The binder covers a largely helical surface of a carboxyltransferase domain-containing protein from Micrococcaceae, where leucines lie beside arginines and a tyrosine. It is a 91-residue minibinder that meets this surface with its second and third helices.

Target sequence: MARNLGTLPLNGNTFPFSPTFTVVNVGSTAVRAIVSGADKMAVRKRVRALAQVLSTYDVPGLIRVVPTHDSLLVEFDPSLIEAPTLKRLVRLGDALASGP

Starting binder sequence: SFAEWLKEKIARVEDLLAETKEALKKAKEQADKEILEFLIENITGLRDILIAILNNIPSSEKAQKIVKKLYKDAMKILVGEVQKIIEKNQQ

Here is the predicted structure of the unmutated complex.
Amino acid sequence: MARNLGTLPLNGNTFPFSPTFTVVNVGSTAVRAIVSGADKMAVRKRVRALAQVLSTYDVPGLIRVVPTHDSLLVEFDPSLIEAPTLKRLVRLGDALASGP
Amino acid sequence: SFAEWLKEKIARVEDLLAETKEALKKAKEQADKEILEFLIENITGLRDILIAILNNIPSSEKAQKIVKKLYKDAMKILVGEVQKIIEKNQQ
Repeated sequence: MARNLGTLPLNGNTFPFSPTFTVVNVGSTAVRAIVSGADKMAVRKRVRALAQVLSTYDVPGLIRVVPTHDSLLVEFDPSLIEAPTLKRLVRLGDALASGP
Repeated sequence: SFAEWLKEKIARVEDLLAETKEALKKAKEQADKEILEFLIENITGLRDILIAILNNIPSSEKAQKIVKKLYKDAMKILVGEVQKIIEKNQQ
């Protein structure tokens, strides 16, 4: 079931839009971060920035990030990092990408 | 050692988490409460990430430098945002 965590001030303060940002489980070894918004360019930029941040930090257990136009699939090794922790990493990554 | 560095930084993150939770208890404005709840989620996430790294320490010095950069960058944002709210509520 998708979780709607969009509208938090940190995530929305530096984006010109207020897109919904949700992170859902995909099976037992991936999560998907989904960005909604009317401005498709802003949505794509947010997805790409998040992918870059997650790739830069290369946290143990993170296997692969696969961007689409409005989402980021993040594959992980559950023996090294738990899904709730990975969801928090994705949200932290979005905050880092939105900062200076 | 890198393990000792991690343990020290985990303790610092736990201190920030405790400080942020105390600020949440004292917050009067709903907007501040929402920001503090978001910060608690992110600080908890950072703690859990560092614990995961402590349990599987990367062998390369390059990877260890990347972890140190992650900590520095994340803490700069998180401490700054917590301090903004604490200072606002002291006025």

Nothing here has been assayed; every structure and every effect on binding is a model's prediction. Each round makes substitutions in the template, the best binder so far. Residues belong to the binder unless marked as the target's.

## Round 1

Does Ile49Val + Ile77Glu improve or worsen predicted binding?

Result: It worsens it greatly, and the template stays. Ile49 in helix 2 rests on target Leu89, and Ile77 in helix 3 on target Leu96, but the variant cannot be placed reliably. A charge beside a leucine is plausibly costly, though the shorter valine may contribute.

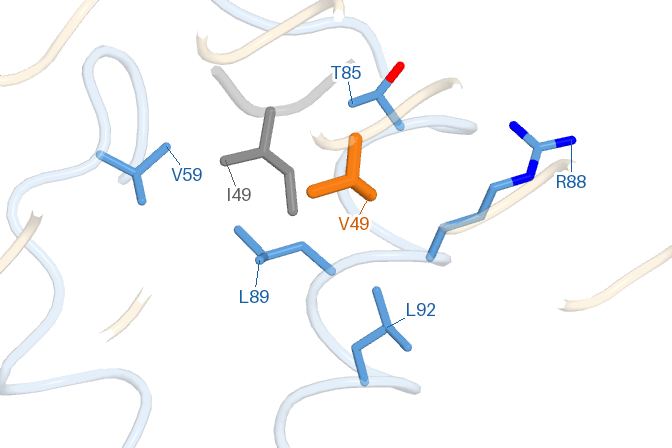
Ile49Val, with the old side chain gray, the new one orange, and target residues including Val59, Leu89 and Leu92 blue. These views use one predicted model apiece and draw its polar contacts as dashes; the discussion ignores those that don't recur across predictions.

## Round 2

Assume Glu34Thr + Leu39Tyr + Glu81Lys is introduced. Is binding predicted to drop?

Result: No, it is predicted to stay about level, and the template stands. Positions 34 and 39 make no lasting contact before or after. The binder shifts and Lys81 loses the contact Glu81 has with target Leu10, which suggests that contact is dispensable.

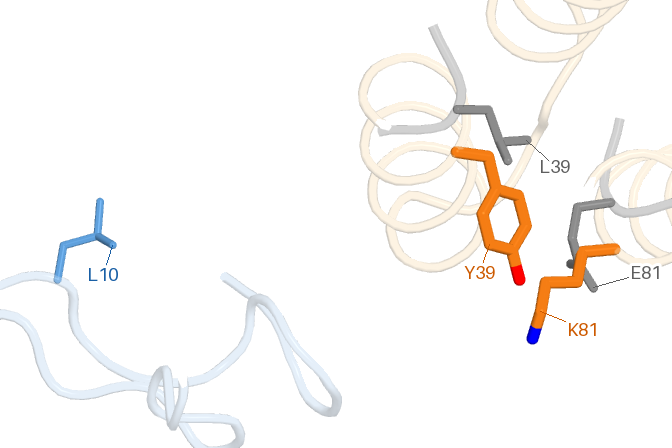
Glu81Lys and Leu39Tyr, shown with target Leu10.

## Round 3

By the best estimate, does Asn42Val strengthen, weaken or preserve binding?

Result: It strengthens predicted binding and enters the template. Asn42 in helix 2 only grazes target Arg91 and Leu92, whereas valine settles against that leucine, probably a better nonpolar match. As the binder shifts, Glu41 meets target Arg88, Lys69 meets target Tyr57, and Glu81 leaves target Leu10.

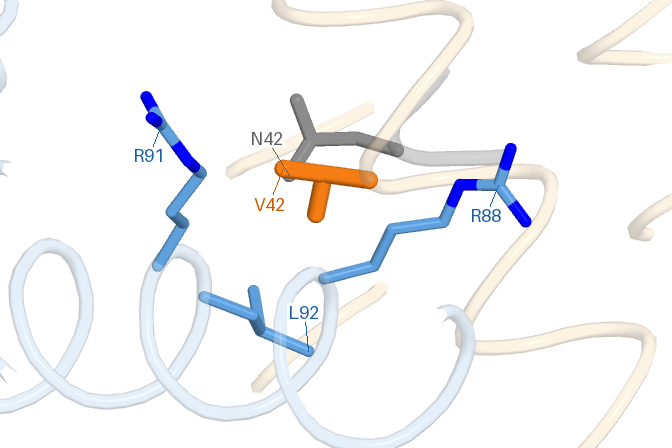
Asn42Val beside target Arg88, Arg91 and Leu92.

## Round 4

Is Val42Met an upgrade over the template?

Result: No, it is a predicted sideways move, so valine stays. Methionine keeps the contact with target Leu92 and extends to target Arg91, but the extra reach brings no evident benefit.

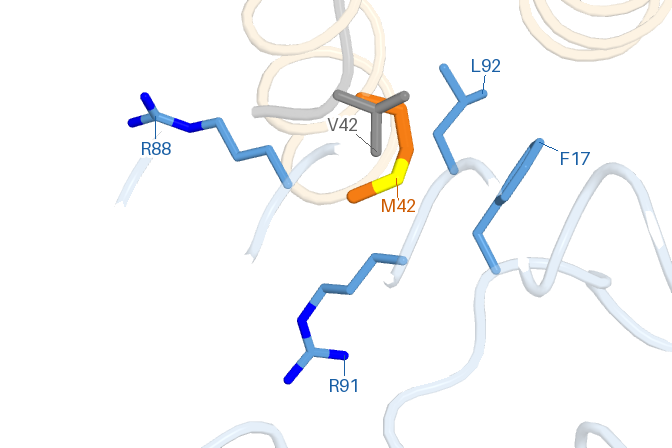
Val42Met with target Phe17, Arg88, Arg91 and Leu92.

## Round 5

Should Asp48Leu + Ile49Phe + Lys69Tyr be considered a downgrade?

Result: Yes, a large predicted downgrade, and it is dropped. In the template, Asp48 brushes target Thr85 and Arg88, Ile49 nestles among target Val59, Ile81 and Leu89, and Lys69 leans on target Tyr57. The variant has no dependable placement. Phenylalanine may crowd its site, but any of the substitutions could be responsible.

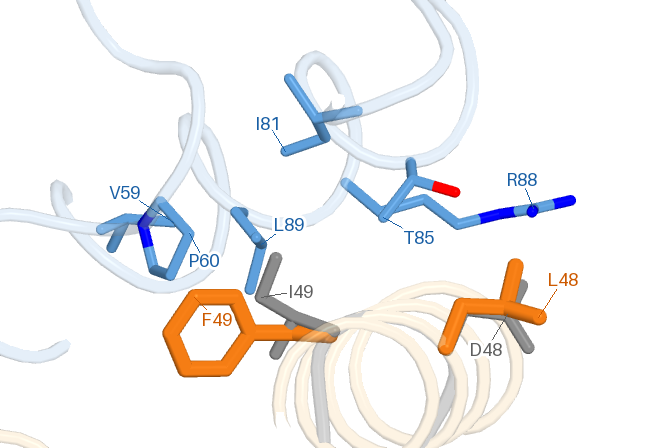
Ile49Phe and Asp48Leu overlaid on the earlier pose, with target Val59, Thr85, Arg88 and Leu89.

## Round 6

Does Thr44Tyr leave predicted binding better or worse?

Result: Worse, so threonine stays. Tyrosine lies against target Arg88, which Thr44 hardly reaches from helix 2, but the binder moves. Glu41 parts from target Arg88, Lys69 from target Tyr57, and Ala74 from target Leu92. The local gain apparently costs more elsewhere.

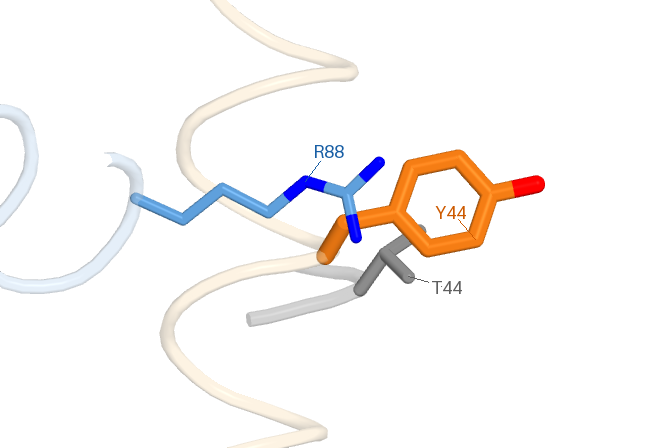
Thr44Tyr next to target Arg88.

## Round 7

Can you tell whether Ile49Thr + Ile77Phe improves or worsens predicted binding?

Result: It improves it greatly and becomes the template. Thr49 keeps target Val59 but gives up target Ile81 and Leu89. Phe77 retains target Leu96 and trades target Pro100 for Ala95, while Asn56 gains target Leu80. An aromatic ring covering this nonpolar patch is a plausible cause, although neither substitution is tested alone.

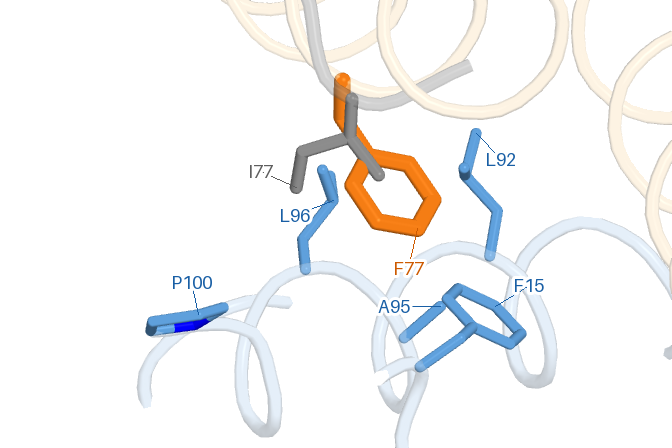
Ile77Phe among target Leu92, Ala95, Leu96 and Pro100.

## Round 8

Suppose Ile35Lys + Gly45Asn is introduced. Is binding expected to drop?

Result: Yes, it is expected to drop steeply, and the template holds. In helix 2, Ile35 contacts target Phe15, and Gly45 skims target Thr85 and Arg88. The variant yields no trustworthy complex. Replacing a nonpolar contact with a charge may hurt, but the two effects cannot be separated.

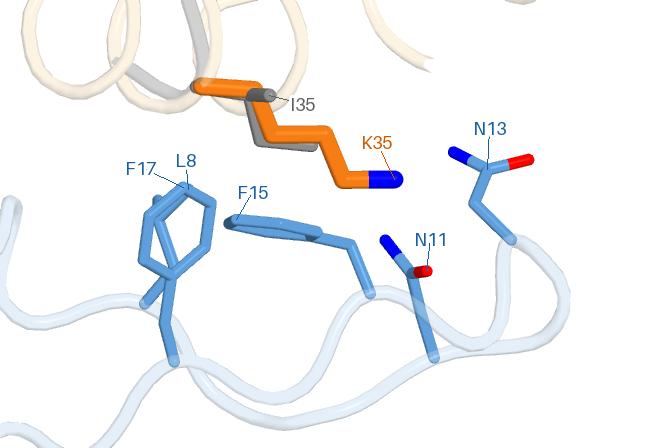
Ile35Lys overlaid on the earlier pose, near target Leu8, Phe15 and Phe17.

## Round 9

Would Ile35Lys + Gly45Asn + Asp48Glu strengthen, weaken or preserve binding?

Result: It weakens it greatly, by the model's estimate, and is set aside. This repeats the previous pair and lengthens Asp48, which rests on target Thr85. Placement is again uncertain, so the longer acid offers no apparent rescue.

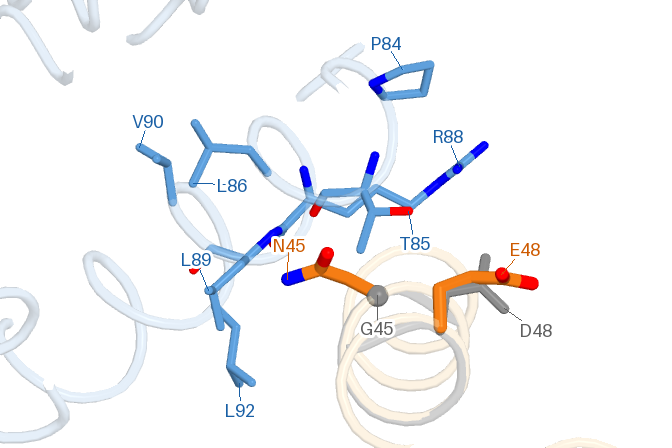
Gly45Asn and Asp48Glu overlaid on the earlier pose, near target Thr85, Arg88 and Leu89.

## Round 10

Is Val42His + Phe77Ile an upgrade for binding?

Result: No, it is a large predicted downgrade and is not kept. Val42 sits against target Arg91 and Leu92, and Phe77 against target Ala95 and Leu96; the variant finds no convincing position. A more polar residue at one site and a smaller one at the other may together loosen the hold on this target helix.

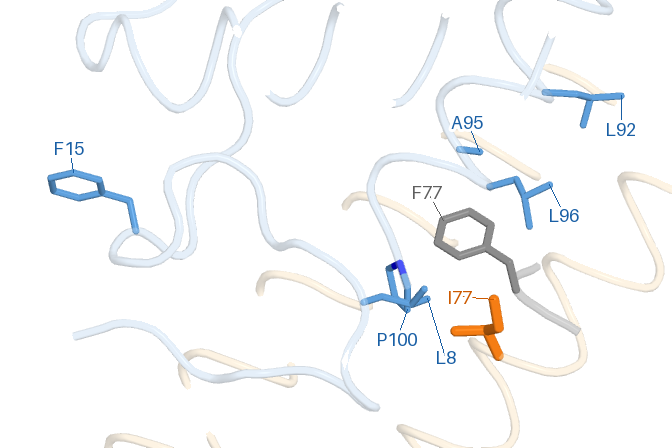
Phe77Ile with target Phe15, Ala95, Leu96 and Pro100.

## Round 11

Does Ile35Lys + Val42Asn + Asp48Glu count as a downgrade?

Result: Yes, a severe one in the prediction, so the template is unchanged. The three original residues touch target Phe15, the Arg91 and Leu92 pair, and Thr85, respectively. Making two nonpolar contacts polar could explain the loss, but there is no reliable complex to inspect.

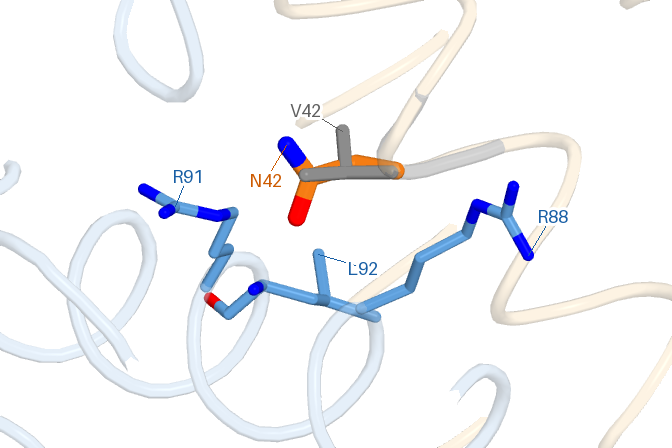
Val42Asn overlaid on the earlier pose, with target Arg88, Arg91 and Leu92.

## Round 12

Does Val42Asn + Gly45Asn + Thr49Ile leave modelled binding better or worse?

Result: Better, and all three carry forward. Asn42 still touches target Leu92, Asn45 hydrogen-bonds to target Arg88, and Ile49 fits against target Arg88, Leu89 and Leu92. The binder shifts, giving Asp48 a salt bridge to target Arg88 and bringing Ala52 onto target Thr85. Phe38 leaves target Phe17, and Glu41 loses target Arg88 and its salt bridge to target Arg91.

Polar partners for the arginine, beside nonpolar cover for the leucines, seem to outweigh those losses. Both asparagines also appear in earlier losing variants, so their value probably depends on their neighbours.

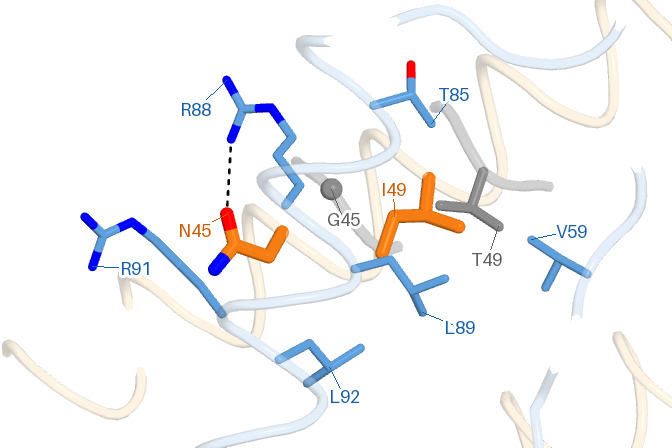
Thr49Ile and Gly45Asn facing target Thr85, Arg88, Leu89 and Leu92.

## Round 13

Does Asn42Ile + Ala52Ser improve or worsen computed binding?

Result: It worsens it greatly and is discarded. Yet Ile42 adds target Ala95 to its contact with target Leu92, Ser52 adds a hydrogen bond to target Thr85, and Glu34 reaches target Arg3. These contacts do not explain the decline.

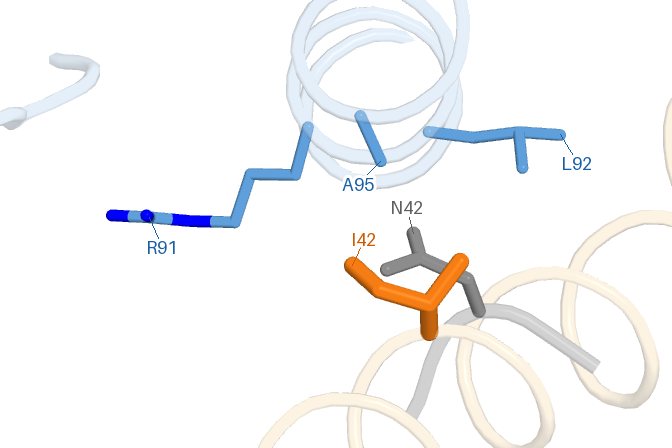
Asn42Ile beside target Arg91, Leu92 and Ala95.

## Round 14

If Ile35His + Asn45Asp + Ile49Ser is introduced, is binding predicted to drop?

Result: Yes, it is predicted to drop sharply, and the template remains. Ile35 now lies on target Leu5, Asn45 bonds to target Arg88, and Ile49 covers target Leu89 and Leu92. The variant has no clear docking position. Small, polar serine may cover those leucines poorly, though its effect is not isolated.

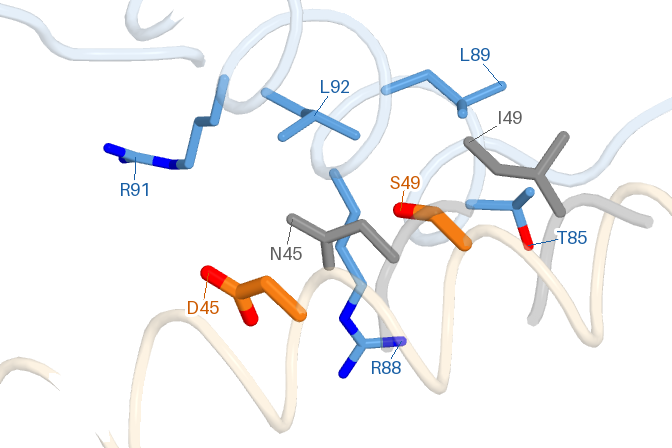
Ile49Ser and Asn45Asp with target Arg88, Leu89 and Leu92.

## Round 15

What is your estimate: does Glu41Arg + Ile66Met + Leu70Phe strengthen, weaken or preserve binding?

Result: It greatly weakens predicted binding and is not adopted. Glu41 grazes target Arg91. In helix 3, Ile66 meets target Tyr57, Asp58 and Val59, and Leu70 meets target Tyr57 and Leu89. With no credible placement for the variant, repulsion between arginines and crowding near the tyrosine are only possibilities.

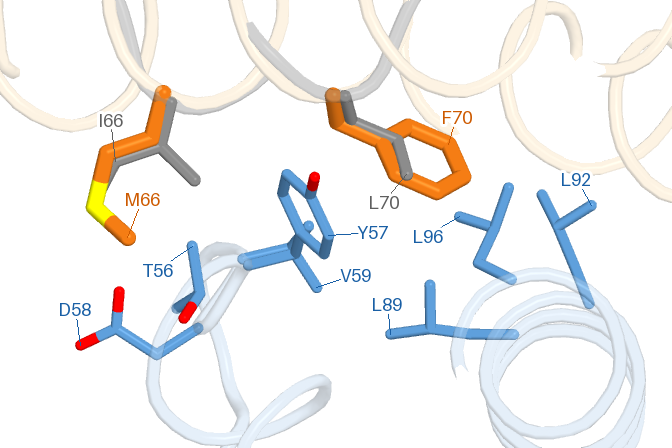
Leu70Phe and Ile66Met overlaid on the earlier pose, with target Tyr57, Val59 and Leu89.

## Round 16

Is Gln30Lys + Ile35Arg + Thr44Trp an upgrade over the template?

Result: No, the prediction is about even, and the template stays. Position 30 has no stable contact either way. As the binder shifts, Arg35 leaves target Leu5 and just brushes target Gly99 and Pro100, while Trp44 loses threonine's faint touch on target Arg88. These positions seem peripheral in this template.

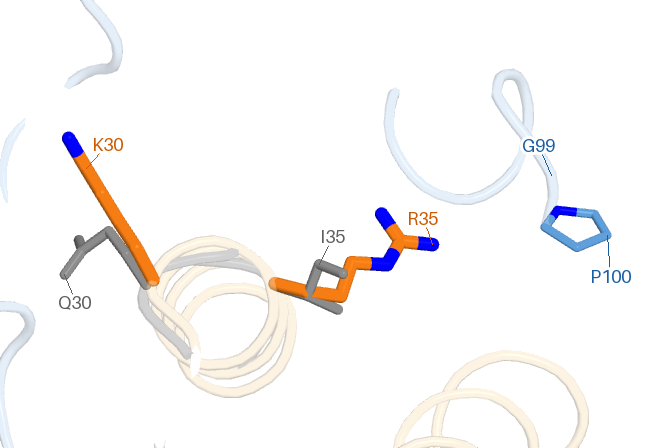
Ile35Arg and Gln30Lys near target Gly99 and Pro100, with the old binder overlaid on the new pose.

## Round 17

Should Phe77Met be considered a downgrade?

Result: No, it is essentially a lateral move in predicted binding, and phenylalanine stays. Methionine keeps target Ala95 and Leu96 but lets go of target Gly99 and Pro100. This suggests that the first pair matters more and that a ring is not essential.

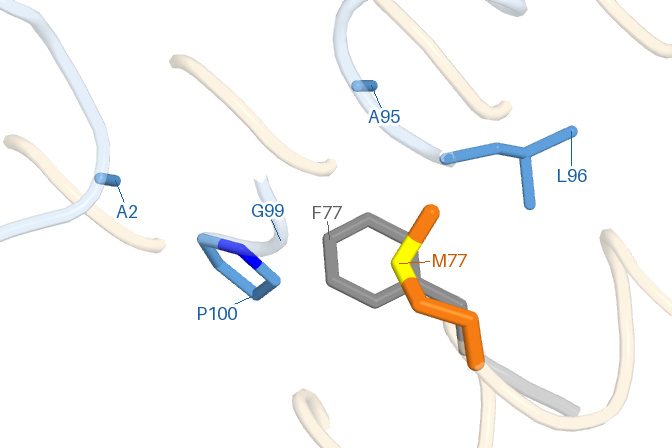
Phe77Met with target Ala95, Leu96, Gly99 and Pro100.

## The overall best

The best design is the template from round 12, predicted to bind far better than the start, with a confidently modelled interface. Positions 42 and 49 are back to their starting residues, so the net change is Gly45Asn + Ile77Phe.

Final binder sequence: SFAEWLKEKIARVEDLLAETKEALKKAKEQADKEILEFLIENITNLRDILIAILNNIPSSEKAQKIVKKLYKDAMKFLVGEVQKIIEKNQQ

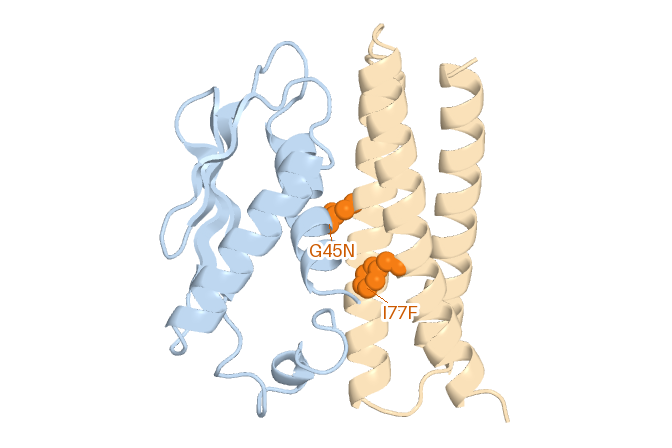
The final complex, with the target pale blue, the binder pale orange, and side chains that differ from the start as orange spheres.

## What does this target want from a binder?

The predictions favor a nonpolar core, with Leu46, Ile49, Leu70 and Ala74 covering target Leu89, Leu92 and Leu96. Position 77 suits a large nonpolar side chain, phenylalanine or methionine, over target Ala95 and Leu96.

Around that core they favor matched polar partners: Asn45 and Asp48 for target Arg88, and Asp73 for target Tyr57, which Ile66, Lys69 and Leu70 also flank. Position 42 depends on context, taking valine or methionine in an earlier template and asparagine in the final one.

They disfavor tyrosine at 44. They also disfavor combinations that put a charge at 77, place serine or phenylalanine at 49, or reshape 66 and 70, though individual blame is uncertain. Added contacts alone do not ensure better predicted binding.